Designing a nanobody against CinA3

The target is CinA3, a protein from Alphaproteobacteria, and the sequence used here may be a single domain of it. The site combines a strand surface, where aromatic W58 and F70 lie near acidic E60 and E72, with helical S55 and K56 and loops bearing H49, P67 to H69 and N82 to A85.

Target sequence: MTDTTLIRLCDAADLAEGEVLKIEIDGRKPLAATLVDGVVHVFDDTCPHAEESLSKGWVEDGRVVCPVHFAEFDLADGSVHNAPAGCGKLRAYAAELRDGAVFASLG

Starting nanobody: QVQLVESGGGLVQAGGSLRLSCAASGSGIIILIYGWYRQAPGKQRDFLAVILYDGSAEYADSVKGRFTISRDNAKNTAYLQMNSLKVEDTAVYYCAADSESYPKRRYWGQGTQVTVSS

This is the structural model for those sequences.
Amino acid sequence: MTDTTLIRLCDAADLAEGEVLKIEIDGRKPLAATLVDGVVHVFDDTCPHAEESLSKGWVEDGRVVCPVHFAEFDLADGSVHNAPAGCGKLRAYAAELRDGAVFASLG
Amino acid sequence: QVQLVESGGGLVQAGGSLRLSCAASGSGIIILIYGWYRQAPGKQRDFLAVILYDGSAEYADSVKGRFTISRDNAKNTAYLQMNSLKVEDTAVYYCAADSESYPKRRYWGQGTQVTVSS
């Protein structure tokens, strides 16, 4: 983390296990959040390969799957798996649940 | 429910070719994307190719130039043409699909064995 400031993104109650929620933030590209086994994950909503919203995808085996080319990105670090050639890494953000909400460091 | 059935696997000599098929079925289905994967003994399942509804396709670097994915939307079927086969291509080959008409998830076939002998 290069920024100690956490930004409130959404209510924890808006997350369903294994579903990807799109989060709009003024002045930034959208983010996405998911809850898997009690752990919140926050990452860029835009798939680095096809520029498609990852909120249209799903979570399998600790990875978010883009529905356009089935590219897989590890939720822990954004590393790319099983993707077409030239697919870049997905940016993931440090995140936590606090006081019933999802917070992330966006810096 | 989307059901996927792979076929066309078998025994082939190195340097040979095979064509795999993946037939999709389900009430009112529209398949958005097909994918082909393989899993060799003791290895993780590896991506090979995907094809979108409009016929555009993308490939893993390891098979580019040797494998060609195609689809026939009228038949709800995808194909994988595999040329210049090597012993290292020996694996169970799986079809995957996503469908507009059903809950968002990747549906999988049961796989077809391809064995390449030297």

Residues are numbered sequentially along each chain, without an antibody numbering scheme. All structures and binding outcomes here are computed, and none has been checked by experiment.

At the start, the nanobody's I33 in CDR1 rests on the target's H69 and F70, and framework residue F47 lies along the target's N82 to P84. In CDR2, V50 and E58 meet the target's H69, while CDR3 contributes D98, K104 and R106. Each variant is compared with its parent, the best design up to that point.

1. What does Y102D do in CDR3? Computed binding goes up. Neither the tyrosine nor the aspartate holds a steady contact with the target, and the nanobody's D98 stops packing on the target's W58. These contacts do not explain the gain, though a small charged side chain might suit an exposed loop position better than an aromatic ring. Y102D joins the parent.

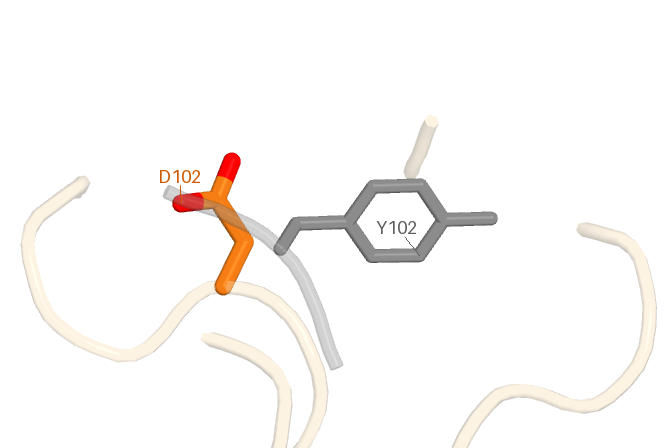
Y102D, with the old side chain in gray and the new one in orange; target residues, blue in these close-ups, are too distant to appear. Each close-up shows one of several predicted models, with close polar atoms joined by dashes; the text counts only contacts that most of the models share.

2. How does R106N, also in CDR3, fare? It sends computed binding sharply down. The parent's arginine lies against the target's W58 and F70 and forms salt bridges with E60 and E72, while the variant has no reliable pose. Asparagine is short and neutral, so it probably cannot serve the rings and the acids together.

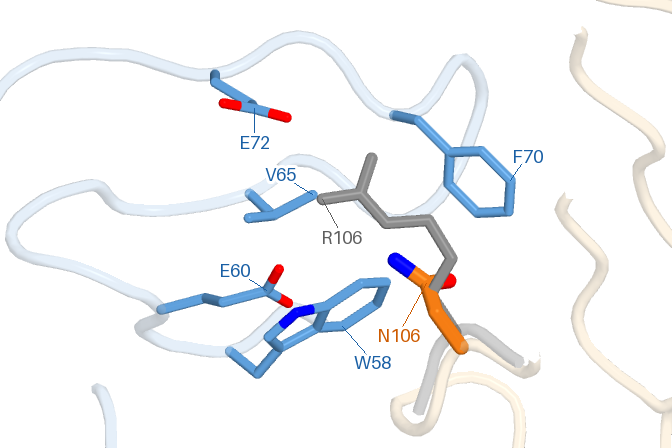
R106N laid onto the parent's pose, with target W58, E60, F70 and E72.

3. What happens with L52F in CDR2? Computed binding drops steeply. The leucine packs against the target's H69, but with phenylalanine the nanobody cannot be placed with confidence. A larger, rigid ring may crowd this part of the target's loop, although there are no new contacts to confirm that.

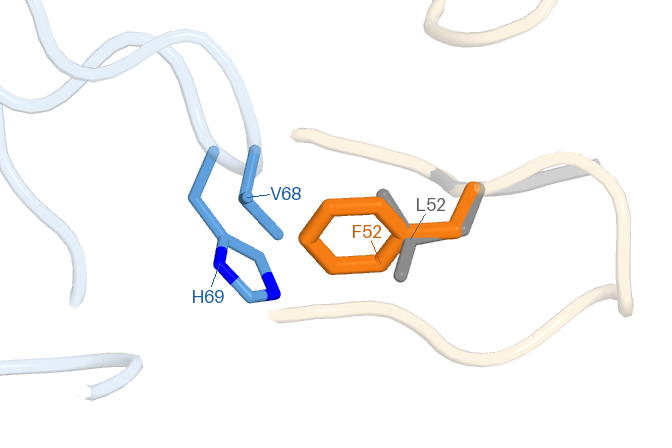
L52F laid onto the parent's pose, beside target V68 and H69.

4. And R106Y? Computed binding goes far down, and no dependable pose emerges. Tyrosine could in principle stack with the target's W58 and F70, where the arginine lies. It has no positive charge for E60 and E72, however, and its stiff ring may fit the space poorly.

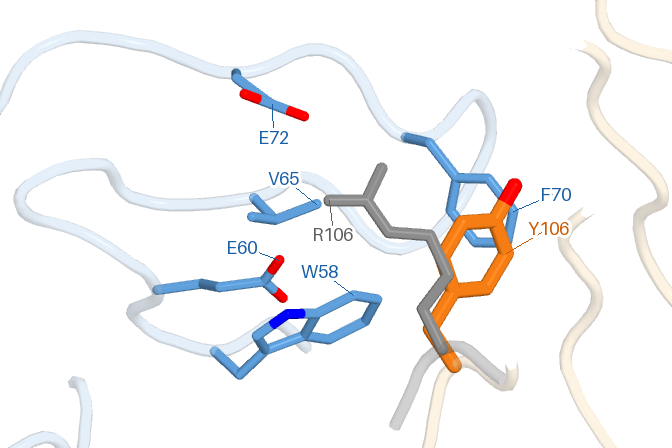
R106Y laid onto the parent's pose, with target W58, E60, F70 and E72.

5. What follows from Y59V in CDR2? Computed binding goes down. The parent's Y59 makes a backbone-to-backbone hydrogen bond with the target's A85, whereas valine has no lasting contact. Valine has the same backbone groups, so the effect is presumably indirect: the tyrosine may help hold this stretch in position.

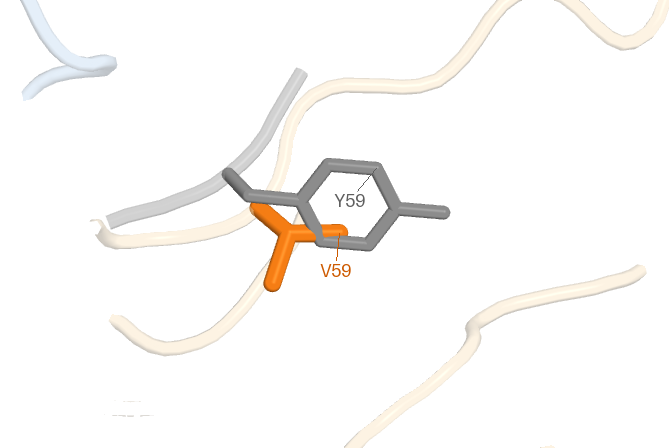
Y59V, with no target residue near enough to be drawn.

6. How does R106K compare with the parent? Computed binding falls a long way, and the pose becomes uncertain. Lysine retains the positive charge that arginine offers the target's E60 and E72, but lacks its flat guanidinium group, which can lie against rings and donate hydrogen bonds in several directions. Charge alone appears to be insufficient.

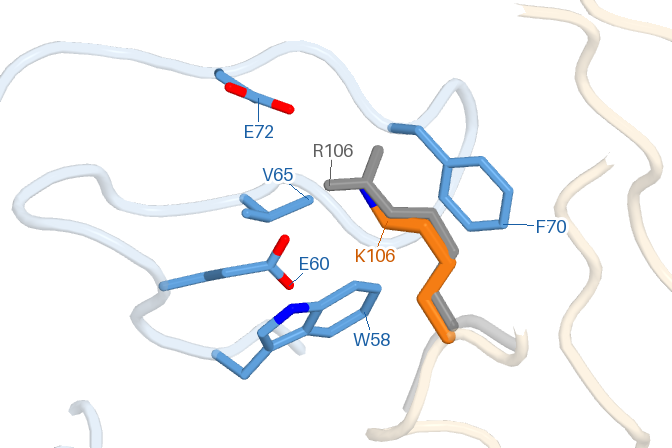
R106K among target W58, E60, F70 and E72.

7. What is the effect of K104F in CDR3? The result is a large fall in computed binding. The parent's lysine hydrogen-bonds to the backbone of the target's S55 and packs along K56, while the variant finds no convincing pose. Phenylalanine's side chain cannot donate that bond, and its bulk may be awkward on this polar edge.

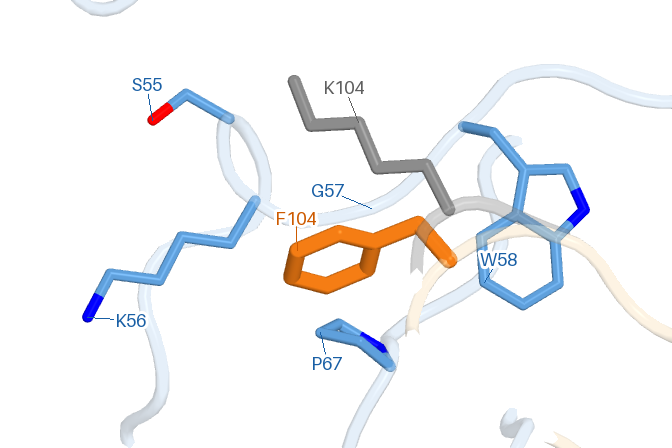
K104F laid onto the parent's pose, near target S55, K56, W58 and P67.

8. Where does R106A lead? Computed binding goes down. Alanine still touches the target's W58 and F70, but the salt bridges to E60 and E72 vanish and the nanobody shifts. Its Y37 gains a hydrogen bond to the backbone of the target's H69 and packs on F70 and N82. Meanwhile, the nanobody's R45 and F47 lose their backbone hydrogen bonds to N82, and F47 no longer packs on it. The small side chain may permit this rearrangement, which could explain a milder loss than with lysine.

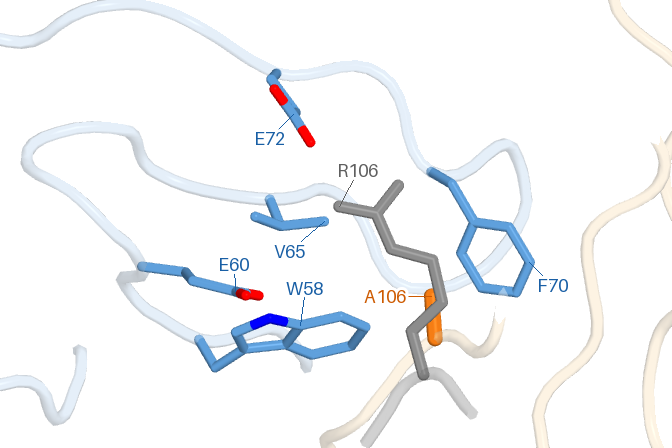
R106A with target W58, E60, F70 and E72.

9. What does D98G bring to CDR3? Computed binding rises. The aspartate packs on the target's F70, which glycine only grazes, and the nanobody's I33 trades contact with the target's V68 for H69. Removing a carboxylate from beside a hydrophobic ring may be favorable, or glycine may let the loop settle more easily. D98G is carried forward alongside Y102D.

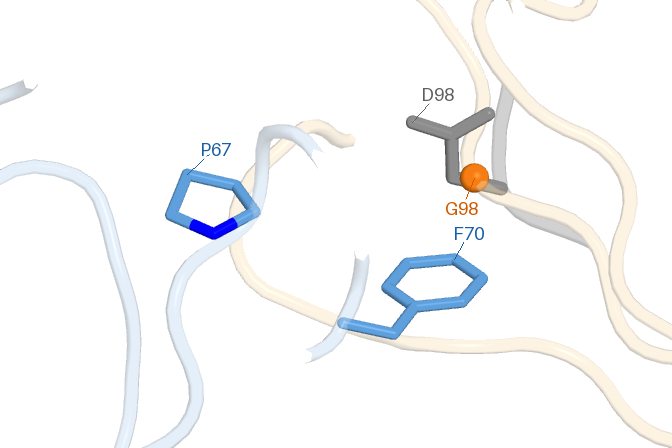
D98G next to target P67 and F70.

10. How does L52V turn out? Computed binding stays about level. Leucine packs on the target's H69, whereas the shorter valine only brushes V68 and H69. Together with the phenylalanine result, this suggests that the position tolerates lighter packing more readily than added bulk. The parent keeps L52.

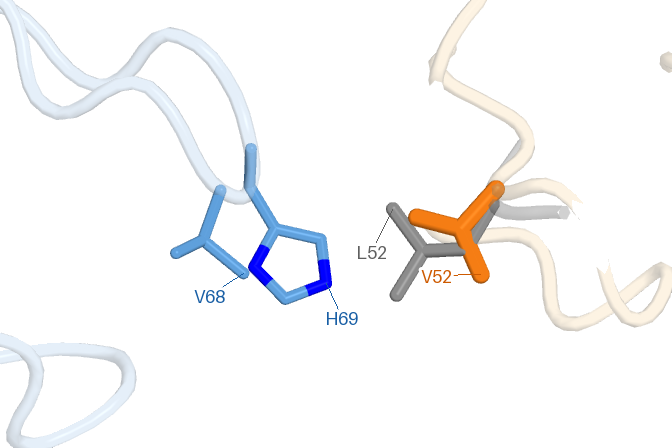
L52V beside target V68 and H69.

11. What comes of E58A in CDR2? There is little change in computed binding. The nanobody's glutamate hydrogen-bonds to the target's H49 and H69 and packs on H69 and P84, and alanine keeps only the P84 contact. The hydrogen bonds may barely repay the cost of taking a carboxylate out of water. The mutation is not carried forward.

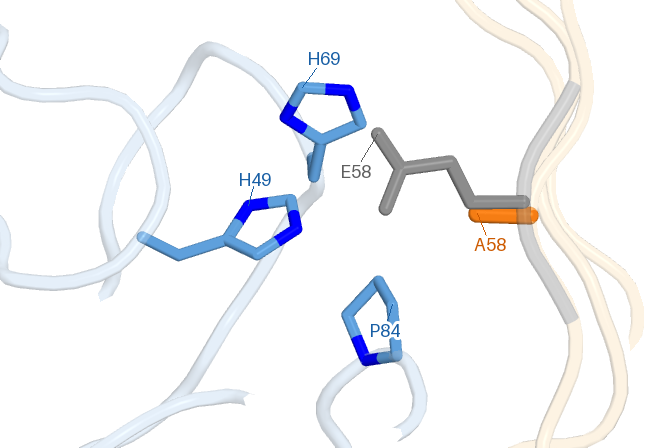
E58A with target H49, H69 and P84.

12. What about P103I in CDR3? Computed binding holds roughly steady. Proline and isoleucine alike make only glancing contact with the target's K56, W58 and P67. The position seems too peripheral for a branched hydrophobic side chain to add useful packing, and P103 stays.

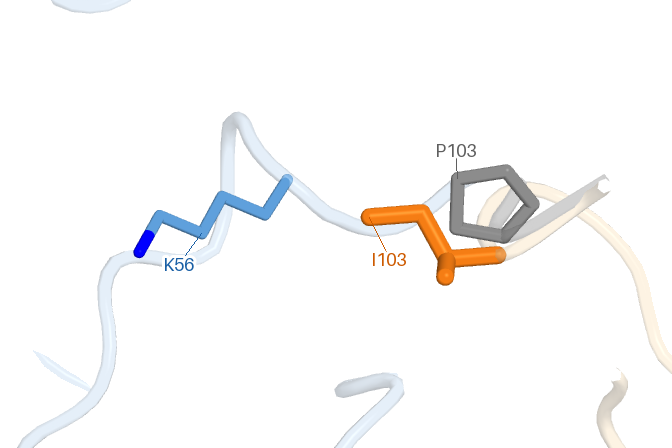
P103I near target K56.

13. How does the current parent respond to R106I? Down goes computed binding, by a wide margin, and no trustworthy pose remains. Isoleucine is hydrophobic, as the faces of the target's W58 and F70 are, but it cannot replace arginine's salt bridges to E60 and E72. Its branching near the backbone may also hinder the fit.

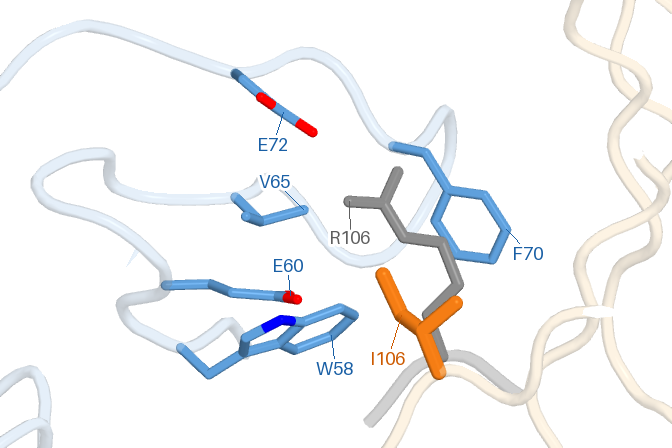
R106I among target W58, E60, F70 and E72.

14. What does I33P do in CDR1? Computed binding goes up. Isoleucine packs on the target's H69 and F70, while proline keeps only F70. Elsewhere, the nanobody's L52 gains contact with the target's V68, and its E58 stops packing on H69 but still hydrogen-bonds to it. Proline's compact ring may stiffen the backbone and let its neighbors settle against the target's loop. The parent becomes Y102D/D98G/I33P.

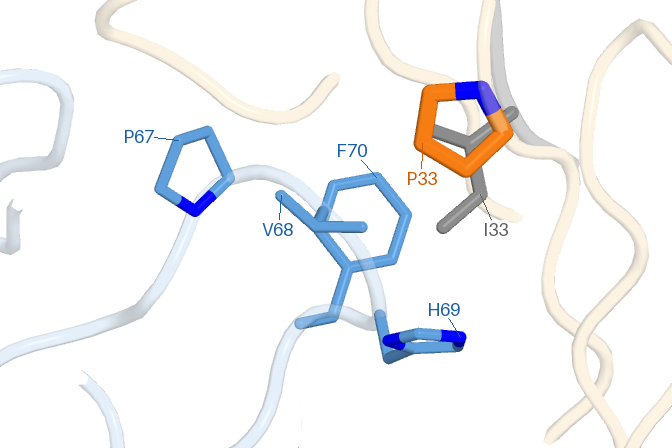
I33P with target P67, V68, H69 and F70.

15. What happens when this parent takes R106W? Computed binding plunges, leaving no well-defined pose. Tryptophan offers a broad ring to the target's W58 and F70, but no charge to E60 and E72. As with tyrosine, aromatic surface seems a poor substitute for arginine's combination of reach, flexibility and charge.

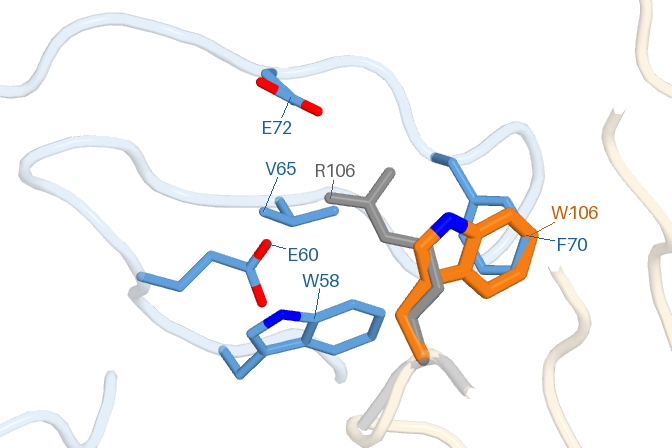
R106W laid onto the parent's pose, with target W58, E60, F70 and E72.

16. How does R106N behave now that D98G and I33P are present? Computed binding again goes far down. This time there is a pose to inspect: asparagine packs on the target's W58 and F70, as arginine does, but has no salt bridge to E60 or E72. Touching the rings is apparently not enough.

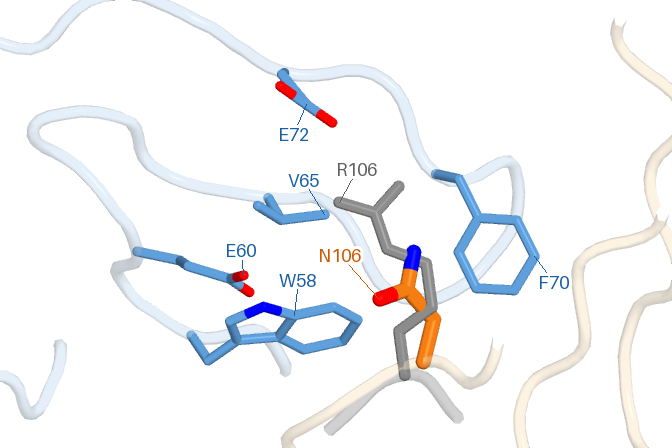
R106N with target W58, E60, F70 and E72.

17. And R106K on this same parent? Computed binding declines, though less steeply than in the earlier background. Lysine preserves the packing on the target's W58 and F70 and the salt bridge to E72, but loses E60. The nanobody's R45 also loses its backbone hydrogen bond to the target's N82. Arginine's wider charged tip is probably what lets it span E60 and E72, and the parent keeps it.

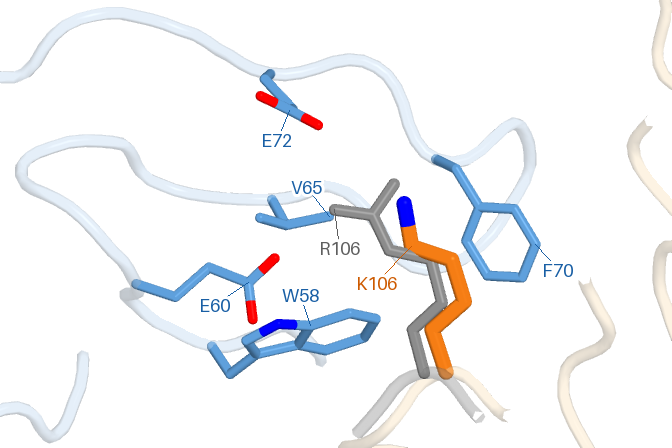
R106K beside target W58, E60, F70 and E72.

The best design overall is Y102D/D98G/I33P. Its computed binding is far above that of the starting nanobody, and its interface is predicted with confidence.

Final nanobody: QVQLVESGGGLVQAGGSLRLSCAASGSGIIILPYGWYRQAPGKQRDFLAVILYDGSAEYADSVKGRFTISRDNAKNTAYLQMNSLKVEDTAVYYCAAGSESDPKRRYWGQGTQVTVSS

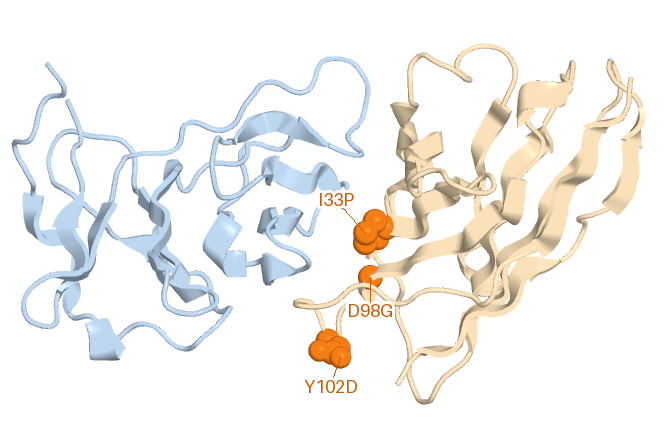
The final complex, with the target in pale blue, the nanobody in pale orange and the mutated side chains as orange spheres.

For this target, the predictions favor arginine at nanobody position 106 above all, packed on the target's W58 and F70 and paired with E60 and E72. Every replacement tried lowers computed binding, even lysine. They also favor K104, a long hydrogen-bond donor reaching the target's S55 backbone, and Y59, whose backbone meets A85. The nanobody's R45 and F47 bond to the target's N82, and its V50 packs on H69, but these positions are untested.

Near the target's F70, the predictions prefer compact residues, with proline at nanobody position 33 and glycine at 98. Aspartate is preferred to tyrosine at 102, for reasons the contacts leave open. Position 52 suits leucine or valine, while 58 and 103 tolerate the mutations tried. The changes to avoid are phenylalanine at 52 or 104, valine at 59 and giving up the arginine at 106.